Designing a minibinder against a bacterial CdiI immunity protein

An arginine projects from a helix in the midst of a largely acidic site on the target, a bacterial CdiI immunity protein domain-containing protein. Facing it is a 66-residue minibinder that makes contact through two helices. All structures and binding effects here are model predictions, and experiments might show otherwise.

Target sequence: MPIDNQQVTAHPFLRGLYSSDYYPDHVVDLGRAILLRLCERIEAERPADLDALYVLTQAATEEFNDLQTAFEEADSEIETVAREVIAEDFWFVARAYGFPDADVEELIGTRDW

Starting binder: SLEEIIEKYRERLIRQMDDFEEFMERLIEEGASEERLRKDVERPKKDFERLMNRFMEEVEEYLENQ

Backbone model:
């Protein structure tokens, strides 16, 4: 399903990871896809409040947990830099869909990174 | 080879140390409270622990296969 939010379609998801040789582009592409699917789910489900939003973002966060294996196989990992870049993009998504009061720790509360 | 395993984890450790340094310098520059600094150190600490555990696992696998 196409994303209708122009702020989201214009956003360079995970740019800080693409700019570094340490994070293989093909794995970062998978992370970008997770965030784009999250946006599609938000547009389709139209969460009514923060609790409903957190269910969606925490499911996307669990997909990032699963992505750690792909980073490790490429001799990489989600560490300090990637952690910050990913968290900032979760926060961007919350703001872009009208949840400026979202708590980043709740957005990514299910992370193991 | 053992040398290849050690070199790989040396490079990854240096990366984590460099990223930690940059992160902490930024938090200090932003005026982060002592409470936030202590809290935000816990995840990089976990990163180091995971890296060392994985390193030792690879060494053990190497030794098992000799």
């Amino acid at each position: 399903m196409p994303i209708d939010n122009q702020q989201v379609t214009a956003h360079p998801f995970l740019r800080g990871l693409y700019s570094s040789d340490y994070y293989p582009d093909h794995v970062v592409d998978l992370g970008r896809a997770i965030l784009l699917r999250l946006c599609e789910r938000i547009e389709a489900e139209r969460p009514a409040d923060l609790d409903a939003l957190y269910v969606l973002t925490q499911a996307a966060t669990e997909e990032f947990n699963d992505l750690q294996t792909a980073f490790e196989e490429a001799d990489s990992e989600i560490e300090t830099v990637a952690r910050e870049v990913i968290a900032e993009d979760f926060w961007f998504v919350a703001r872009a869909y009208g949840f400026p009061d979202a708590d980043v720790e709740e957005l990514i509360g299910t992370r193991d990174w | 080879s053992l040398e290849e395993i050690i070199e790989k984890y040396r490079e990854r450790l240096i990366r984590q140390m460099d990223d930690f340094e940059e992160f902490m310098e930024r938090l200090i520059e932003e005026g982060a409270s002592e409470e936030r600094l202590r809290k935000d150190v816990e995840r990089p600490k976990k990163d180091f622990e995971r890296l060392m555990n994985r390193f030792m696992e690879e060494v053990e696998e190497y030794l098992e296969n000799q």

Every swap is made in the binder. Each mutant is built on and compared with the template, the best design so far, which at first is the starting binder.

Binder R15, on helix 1, hydrogen-bonds to target S20 and rests against target Y22. Is R15I a gain-of-affinity substitution? No, predicted affinity falls. Isoleucine keeps the Y22 contact but cannot bond to S20, which may account for the loss.

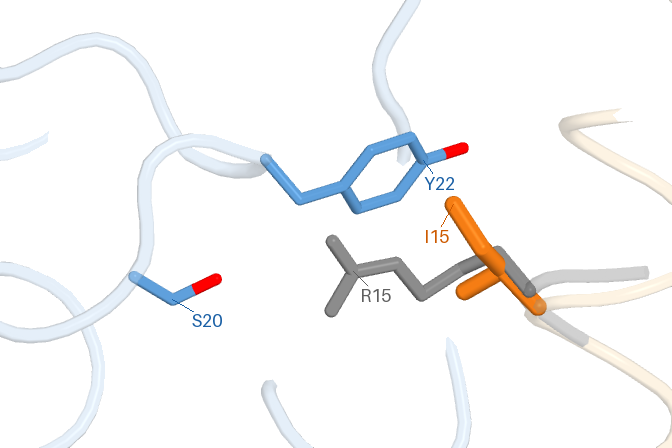
R15I beside target S20 and Y22, with the old side chain in gray, the new one in orange and target residues in blue. Only one of the repeated predictions is pictured each time, with dashes for its possible hydrogen bonds; the description keeps to bonds found in a majority of the models.

Also on helix 1, Q16 hydrogen-bonds to target E77 and touches E79, while binder R26 forms a salt bridge with target E84. Does Q16R/R26N weaken the interaction? Yes, the modelled interaction is far weaker. The mutant has no reliable placement on the target. Disturbing both polar links may be responsible, though neither swap can be blamed alone.

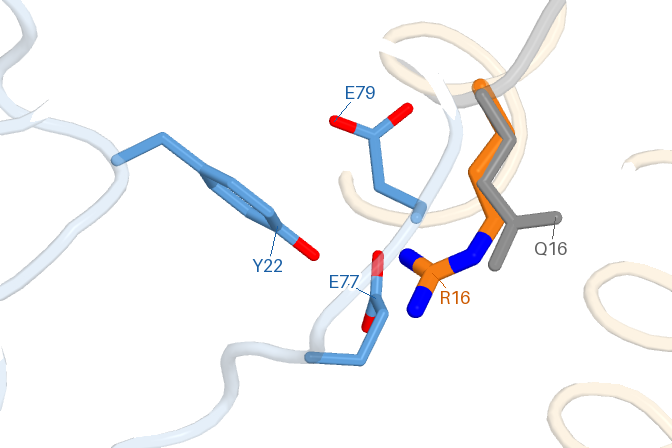
Q16R near target Y22, E77 and E79, with the mutant laid onto the template's pose.

Binder R43, on helix 2, lies against target R83 and R111 despite their shared positive charge, and hydrogen-bonds to the backbone of target W113. Say we engineer in R43E. Gain, loss, or no real change in binding? A predicted loss. Glutamate forms salt bridges with both arginines but gives up the W113 bond and the packing against R111. Complementary charge, delivered by this side chain, apparently does not repay that cost.

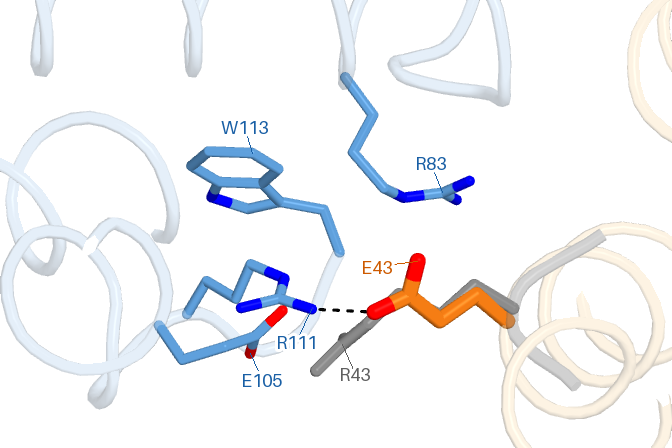
R43E among target R83, E105, R111 and W113.

Binder R15 contacts target S20 and Y22, and on helix 2, R50 bonds to the backbone of target D112 while lying near the positive R83. What does R15Y/R50W do to the strength of the complex? It weakens the modelled complex. The binder docks differently, with Y15 against target H26 and W50 against target R32. The two bulky rings may fit the original site poorly, but their effects cannot be separated.

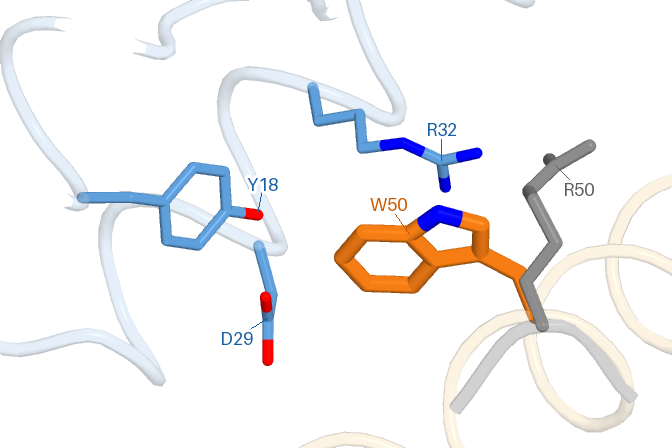
R50W near target Y18, D29 and R32, with the old binder laid onto the new pose.

Binder R12, on helix 1, touches target Y22 and D75 and makes a salt bridge with E77. Is R12Q a gain-of-affinity substitution? Yes, predicted affinity improves, and this mutant becomes the template. Glutamine stays against Y22 and hydrogen-bonds to the D75 backbone, while binder Q16 shifts its packing from target E79 to E77. A shorter polar side chain that reaches the backbone seems to suit this loop better than the salt bridge does.

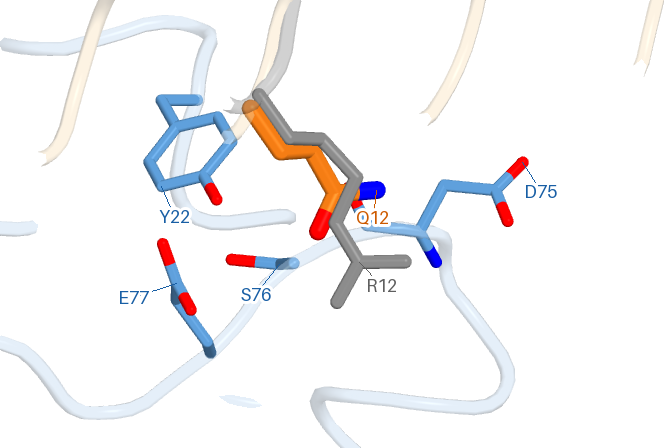
R12Q beside target Y22, D75, S76 and E77.

In the new template, R43 still leans on target R83 and R111 and bonds to the W113 backbone. Does R43D weaken the interaction? No, the interaction is predicted to tighten, and the swap is carried forward. Aspartate bridges to both target arginines, and binder K39 gains a salt bridge with target E105. Glutamate makes the same arginine bridges yet fares badly, so charge cannot be the whole explanation. The shorter acid may fit better, although the templates also differ by R12Q.

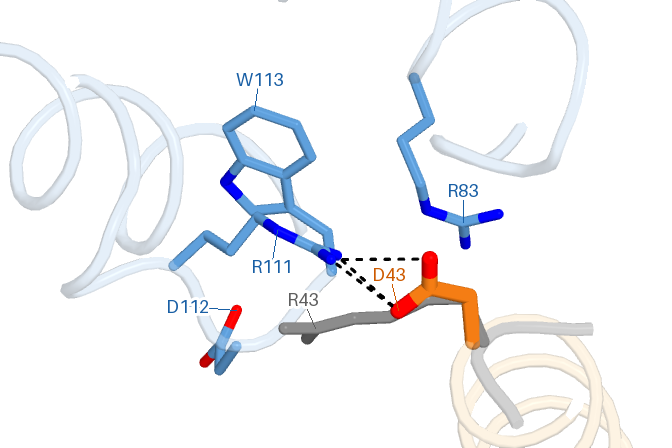
R43D among target R83, R111, D112 and W113.

Further along helix 2, D47 touches target E79 and pairs with R83, while binder R50 now touches target Q68 and pairs with D112. Say we introduce D47W/R50Q. Gain, loss, or no real change? A large predicted loss. No dependable docking emerges. Together the swaps remove the charges behind both salt bridges and bring a large ring into a polar patch, any of which could contribute.

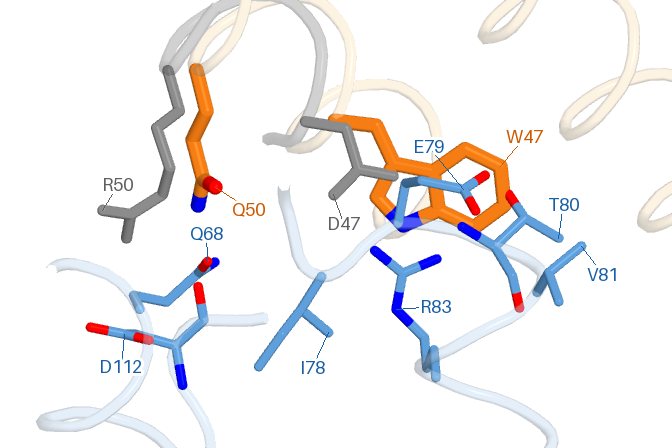
D47W/R50Q near target Q68, E79, R83 and D112, with the mutant laid onto the template's pose.

Binder D19, on helix 1, sits against target V81 and E79, putting two negative charges close together. What does D19N do to the strength of the complex? It greatly weakens it in the prediction. Asparagine keeps both contacts and even hydrogen-bonds to E79, but binder Q12 loses its hold on target Y22 and the D75 backbone. The local contacts do not explain the drop, and the rearrangement elsewhere may matter more.

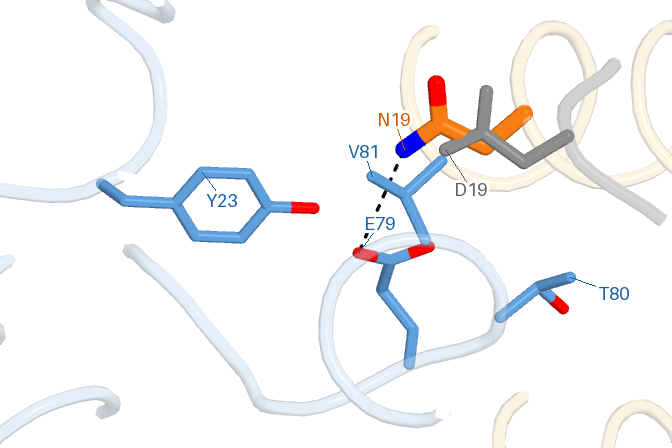
D19N beside target Y23, E79, T80 and V81.

Binder F20, on helix 1, only grazes target T80, and binder D40, on helix 2, has no lasting contact with the target. Is F20L/D40E a gain-of-affinity change? Yes, computed affinity improves, and both swaps join the template. L20 still just brushes T80, E40 finds no regular partner, and binder K39 stops packing against target E105. These contacts do not account for the gain, and neither swap can take the credit alone.

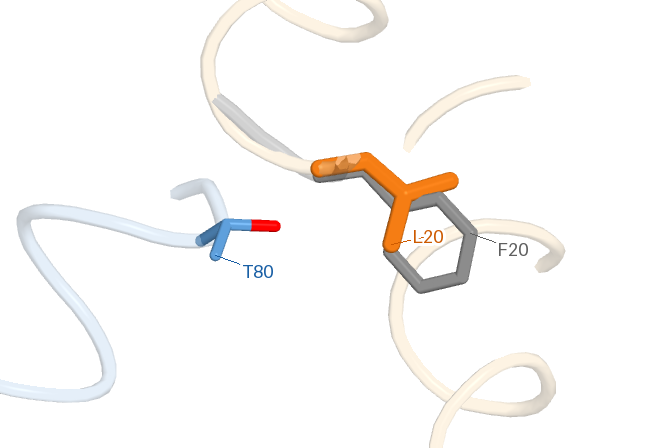
F20L beside target T80.

Binder E21 lies on helix 1 without consistently touching the target. Does E21A weaken the interaction? Yes, the predicted interaction is weaker. Alanine makes no contact either, but binder Q12 and R54 lose their bonds to the backbone of target D75 and E72, respectively. The effect is presumably indirect, perhaps through the way the helices sit.

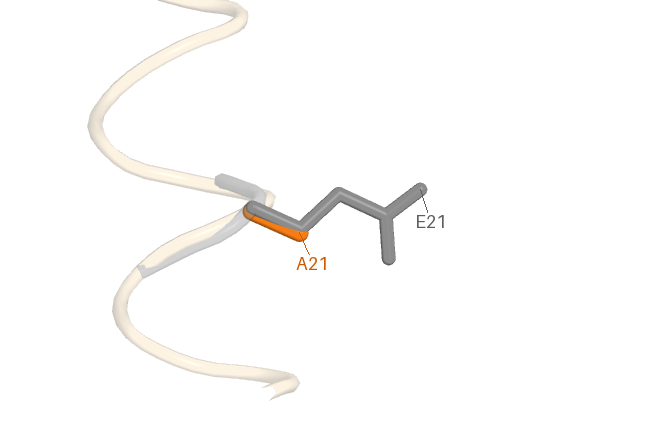
E21A, with no target residue close enough to draw.

Binder D18, also on helix 1, likewise lacks a steady partner on the target. Say we make D18N. Gain, loss, or no real change in binding? No real change is predicted, and the template stays. Asparagine also remains out of contact, which suggests that this charge matters much less than that of neighboring D19.

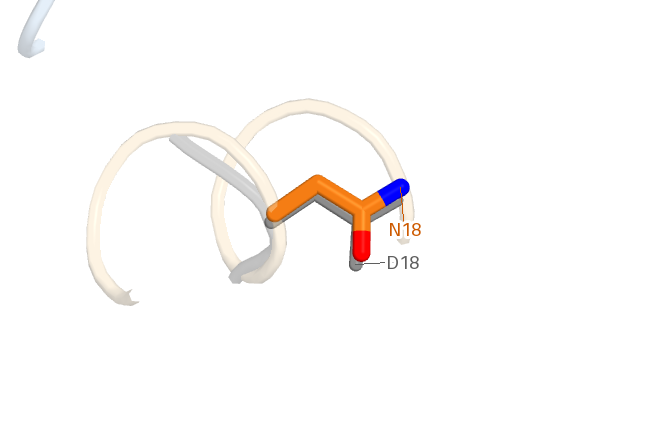
D18N, with no target residue near enough to show.

Binder D19 still lies against target E79 and V81, while binder K45, on helix 2, has no stable target contact. What does D19N/K45R do to the strength of the complex? The modelled complex is much weaker. The binder shifts, N19 bonds to target S20, and R45 remains unengaged. Binder Q12 loses its bond to the target D75 backbone, and binder R26 and D43 lose their bridges to target E84 and R111, respectively. D19N is the likelier cause, given its effect alone.

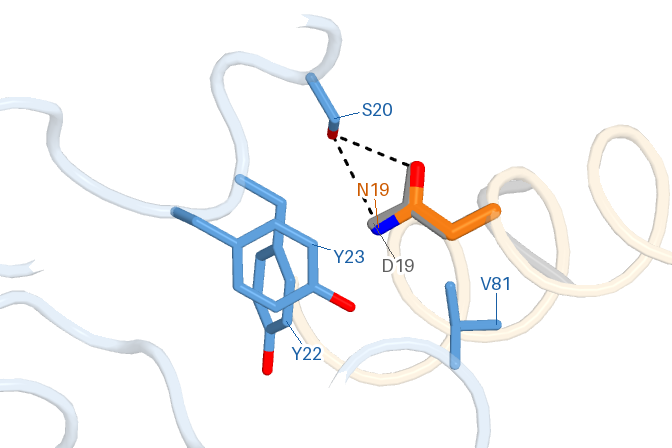
D19N near target S20, Y22, Y23 and V81, with the old binder laid onto the new pose.

Binder M17, on helix 1, makes no sustained contact with the target. Is M17Q a gain-of-affinity substitution? No, predicted affinity is about the same, and the swap is not kept. Glutamine does not engage the target either, which probably explains why the added polarity is tolerated.

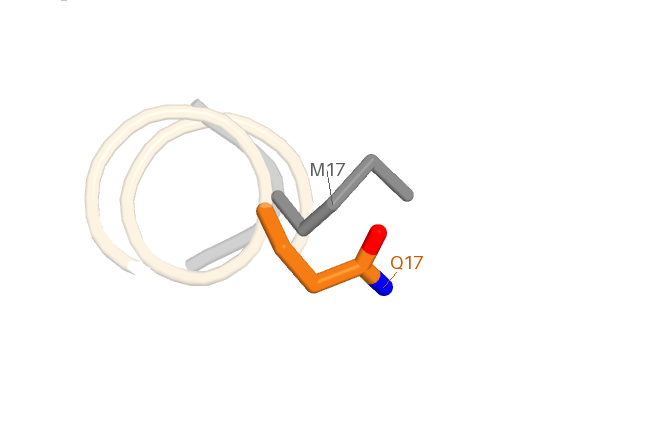
M17Q, with no target residue within drawing range.

One helical turn earlier, binder L13 also has no regular target partner. Does L13A weaken the interaction? No, the computed interaction is essentially unaffected, and the template stands. Alanine stays out of contact, while binder R54 trades its bond to the target E72 backbone for a salt bridge with target E77. The two changes may roughly cancel.

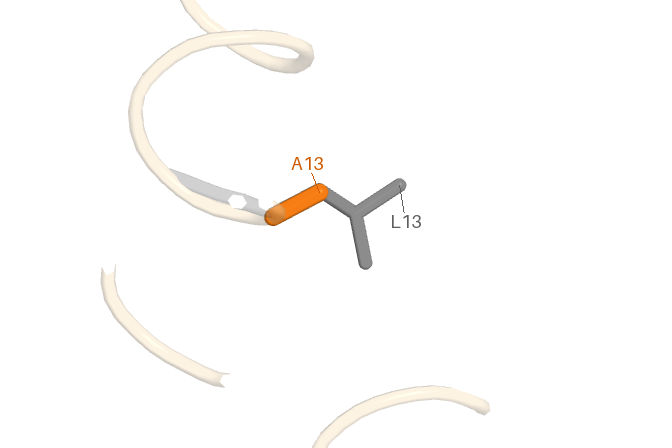
L13A, with no target residue close enough to appear.

Binder Q16 rests on target E77 and hydrogen-bonds to it, and binder D43 bridges target R83 and R111. Say we build Q16D/D43T. Gain, loss, or no real change? A large loss is predicted. The binder cannot be placed with confidence. Aspartate would face the acidic target E77 and E79, and threonine offers the arginines no countercharge, so either swap could plausibly do harm.

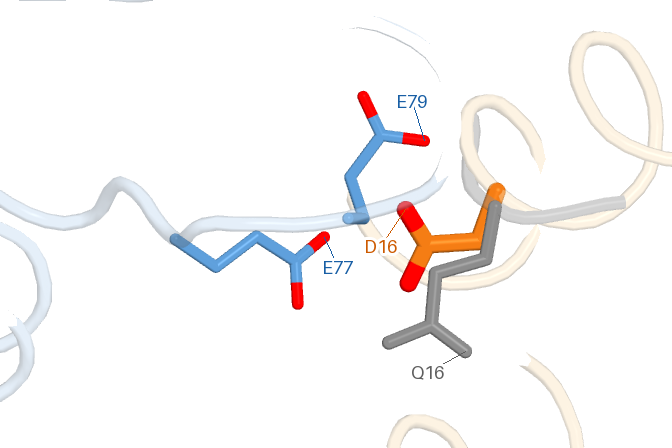
Q16D near target E77 and E79, with the mutant laid onto the template's pose.

Binder R50 touches target Q68 and holds D112 through both a salt bridge and a backbone hydrogen bond. What does R50P do to the strength of the complex? It is expected to weaken it severely. No convincing bound arrangement is found. Proline can make neither polar link and may also distort helix 2.

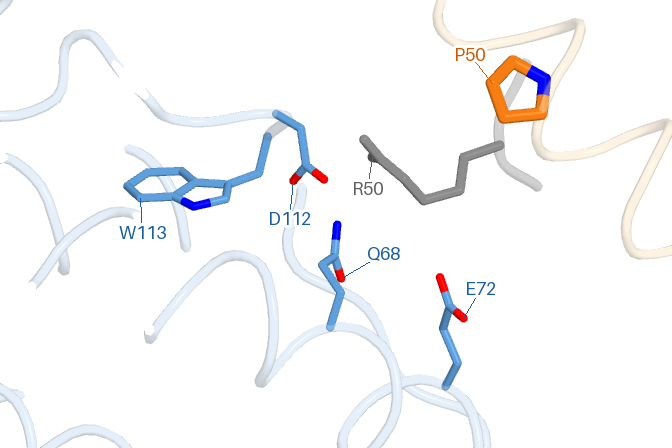
R50P near target Q68, E72, D112 and W113, with the mutant laid onto the template's pose.

Helix 2 already contains a proline, P44, in glancing contact with target T80 and R83. Is P44S a gain-of-affinity substitution? No, it sharply reduces predicted affinity. Serine touches the same residues just as lightly, but contacts on helix 1 rearrange: binder Q12 loses its bond to the target D75 backbone, and binder D19 no longer packs against target E79. The proline may give helix 2 a shape that helps seat the whole binder.

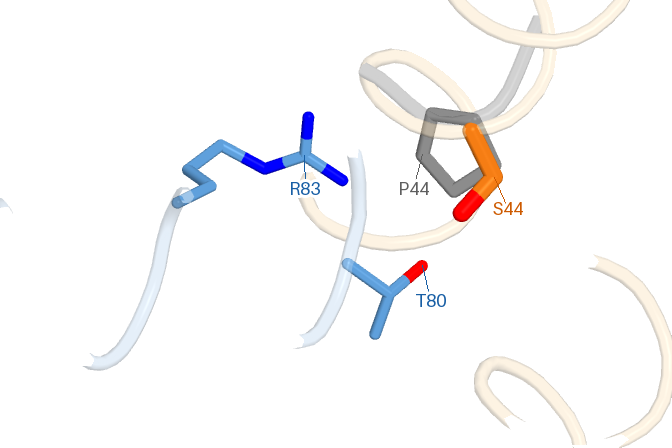
P44S beside target T80 and R83.

In the current template, R15 lies against target Y22 and has no bond to S20. Does R15V weaken the interaction? No, the modelled interaction is essentially unaffected, and arginine stays. Valine preserves the Y22 contact. Binder Q12 bonds to target Y22 in place of the D75 backbone, and binder R54 loses its polar links to target E72. The contrast with R15I may arise because there is now no S20 bond to lose, though valine is also smaller.

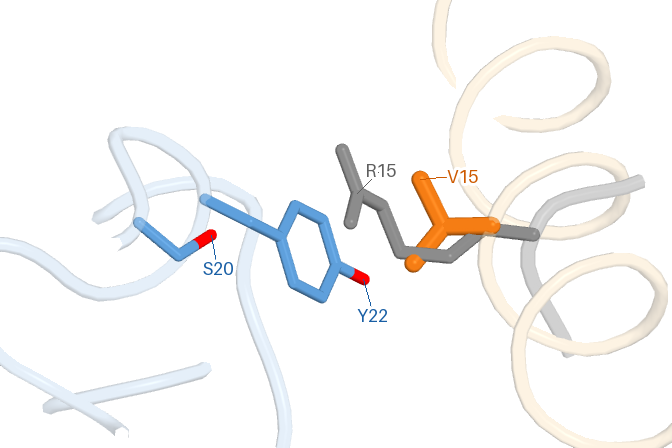
R15V beside target S20 and Y22.

Binder Q12 hydrogen-bonds to the backbone of target D75. Say we put in Q12I. Gain, loss, or no real change in binding? A large computed loss. Isoleucine merely skims target Y22, D75 and E77, and binder D19 loses its packing against target E79. Arginine and glutamine both make a polar link to this loop, and a side chain that can make none probably leaves it poorly held.

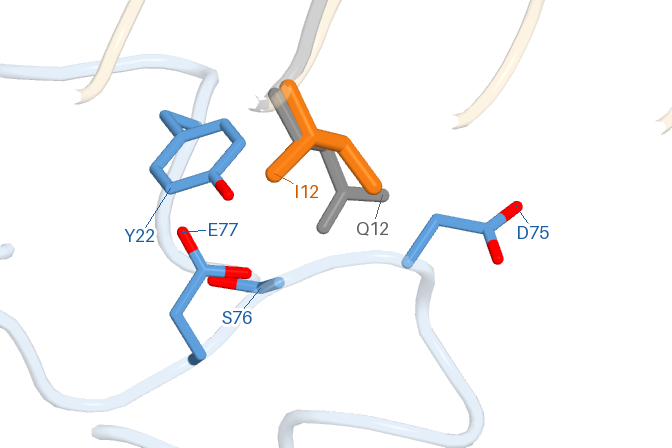
Q12I beside target Y22, D75, S76 and E77.

The best design overall is R12Q/F20L/D40E/R43D. It is predicted to bind far better than the starting binder, and its interface is modelled with confidence.

Final binder: SLEEIIEKYREQLIRQMDDLEEFMERLIEEGASEERLRKEVEDPKKDFERLMNRFMEEVEEYLENQ

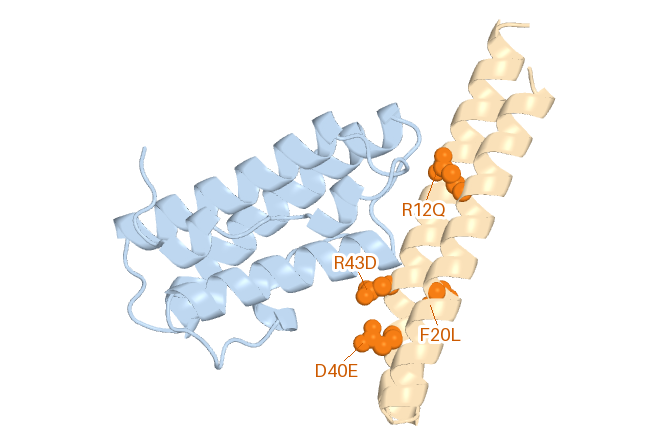
The final complex, with the target in pale blue, the binder in pale orange and the side chains that differ from the start as orange spheres.

On binder helix 1, the predictions favor neutral hydrogen-bonding side chains facing the target's acidic loop: Q12 for the target D75 backbone and Q16 for target E77. They strongly prefer aspartate to asparagine at binder position 19, despite the nearby target E79. Around these, binder K8 pairs with target D75, binder F23 covers target T80 and E84, and binder R26 pairs with E84. Binder position 15 lies against target Y22 and accepts arginine or valine in the final setting.

On helix 2, they favor short acids facing the target's arginines, with D43 for target R83 and R111 and D47 for R83. Arginines in turn face the target's acids, R50 for target D112 and R54 for target E72. Support for binder Q16, R26 and D47 comes from their contacts and from double mutants, and for K8, F23 and R54 from contacts alone.

The predictions also favor keeping binder P44, E21 and the L20/E40 pair, though these touch the target little or not at all, while positions 13, 17 and 18 tolerate the swaps tried. They disfavor isoleucine at 12, proline at 50, and combinations that put bulky aromatics in place of charged contact residues. They also caution against judging by charge alone, since removing an apparent repulsion can still lower predicted affinity.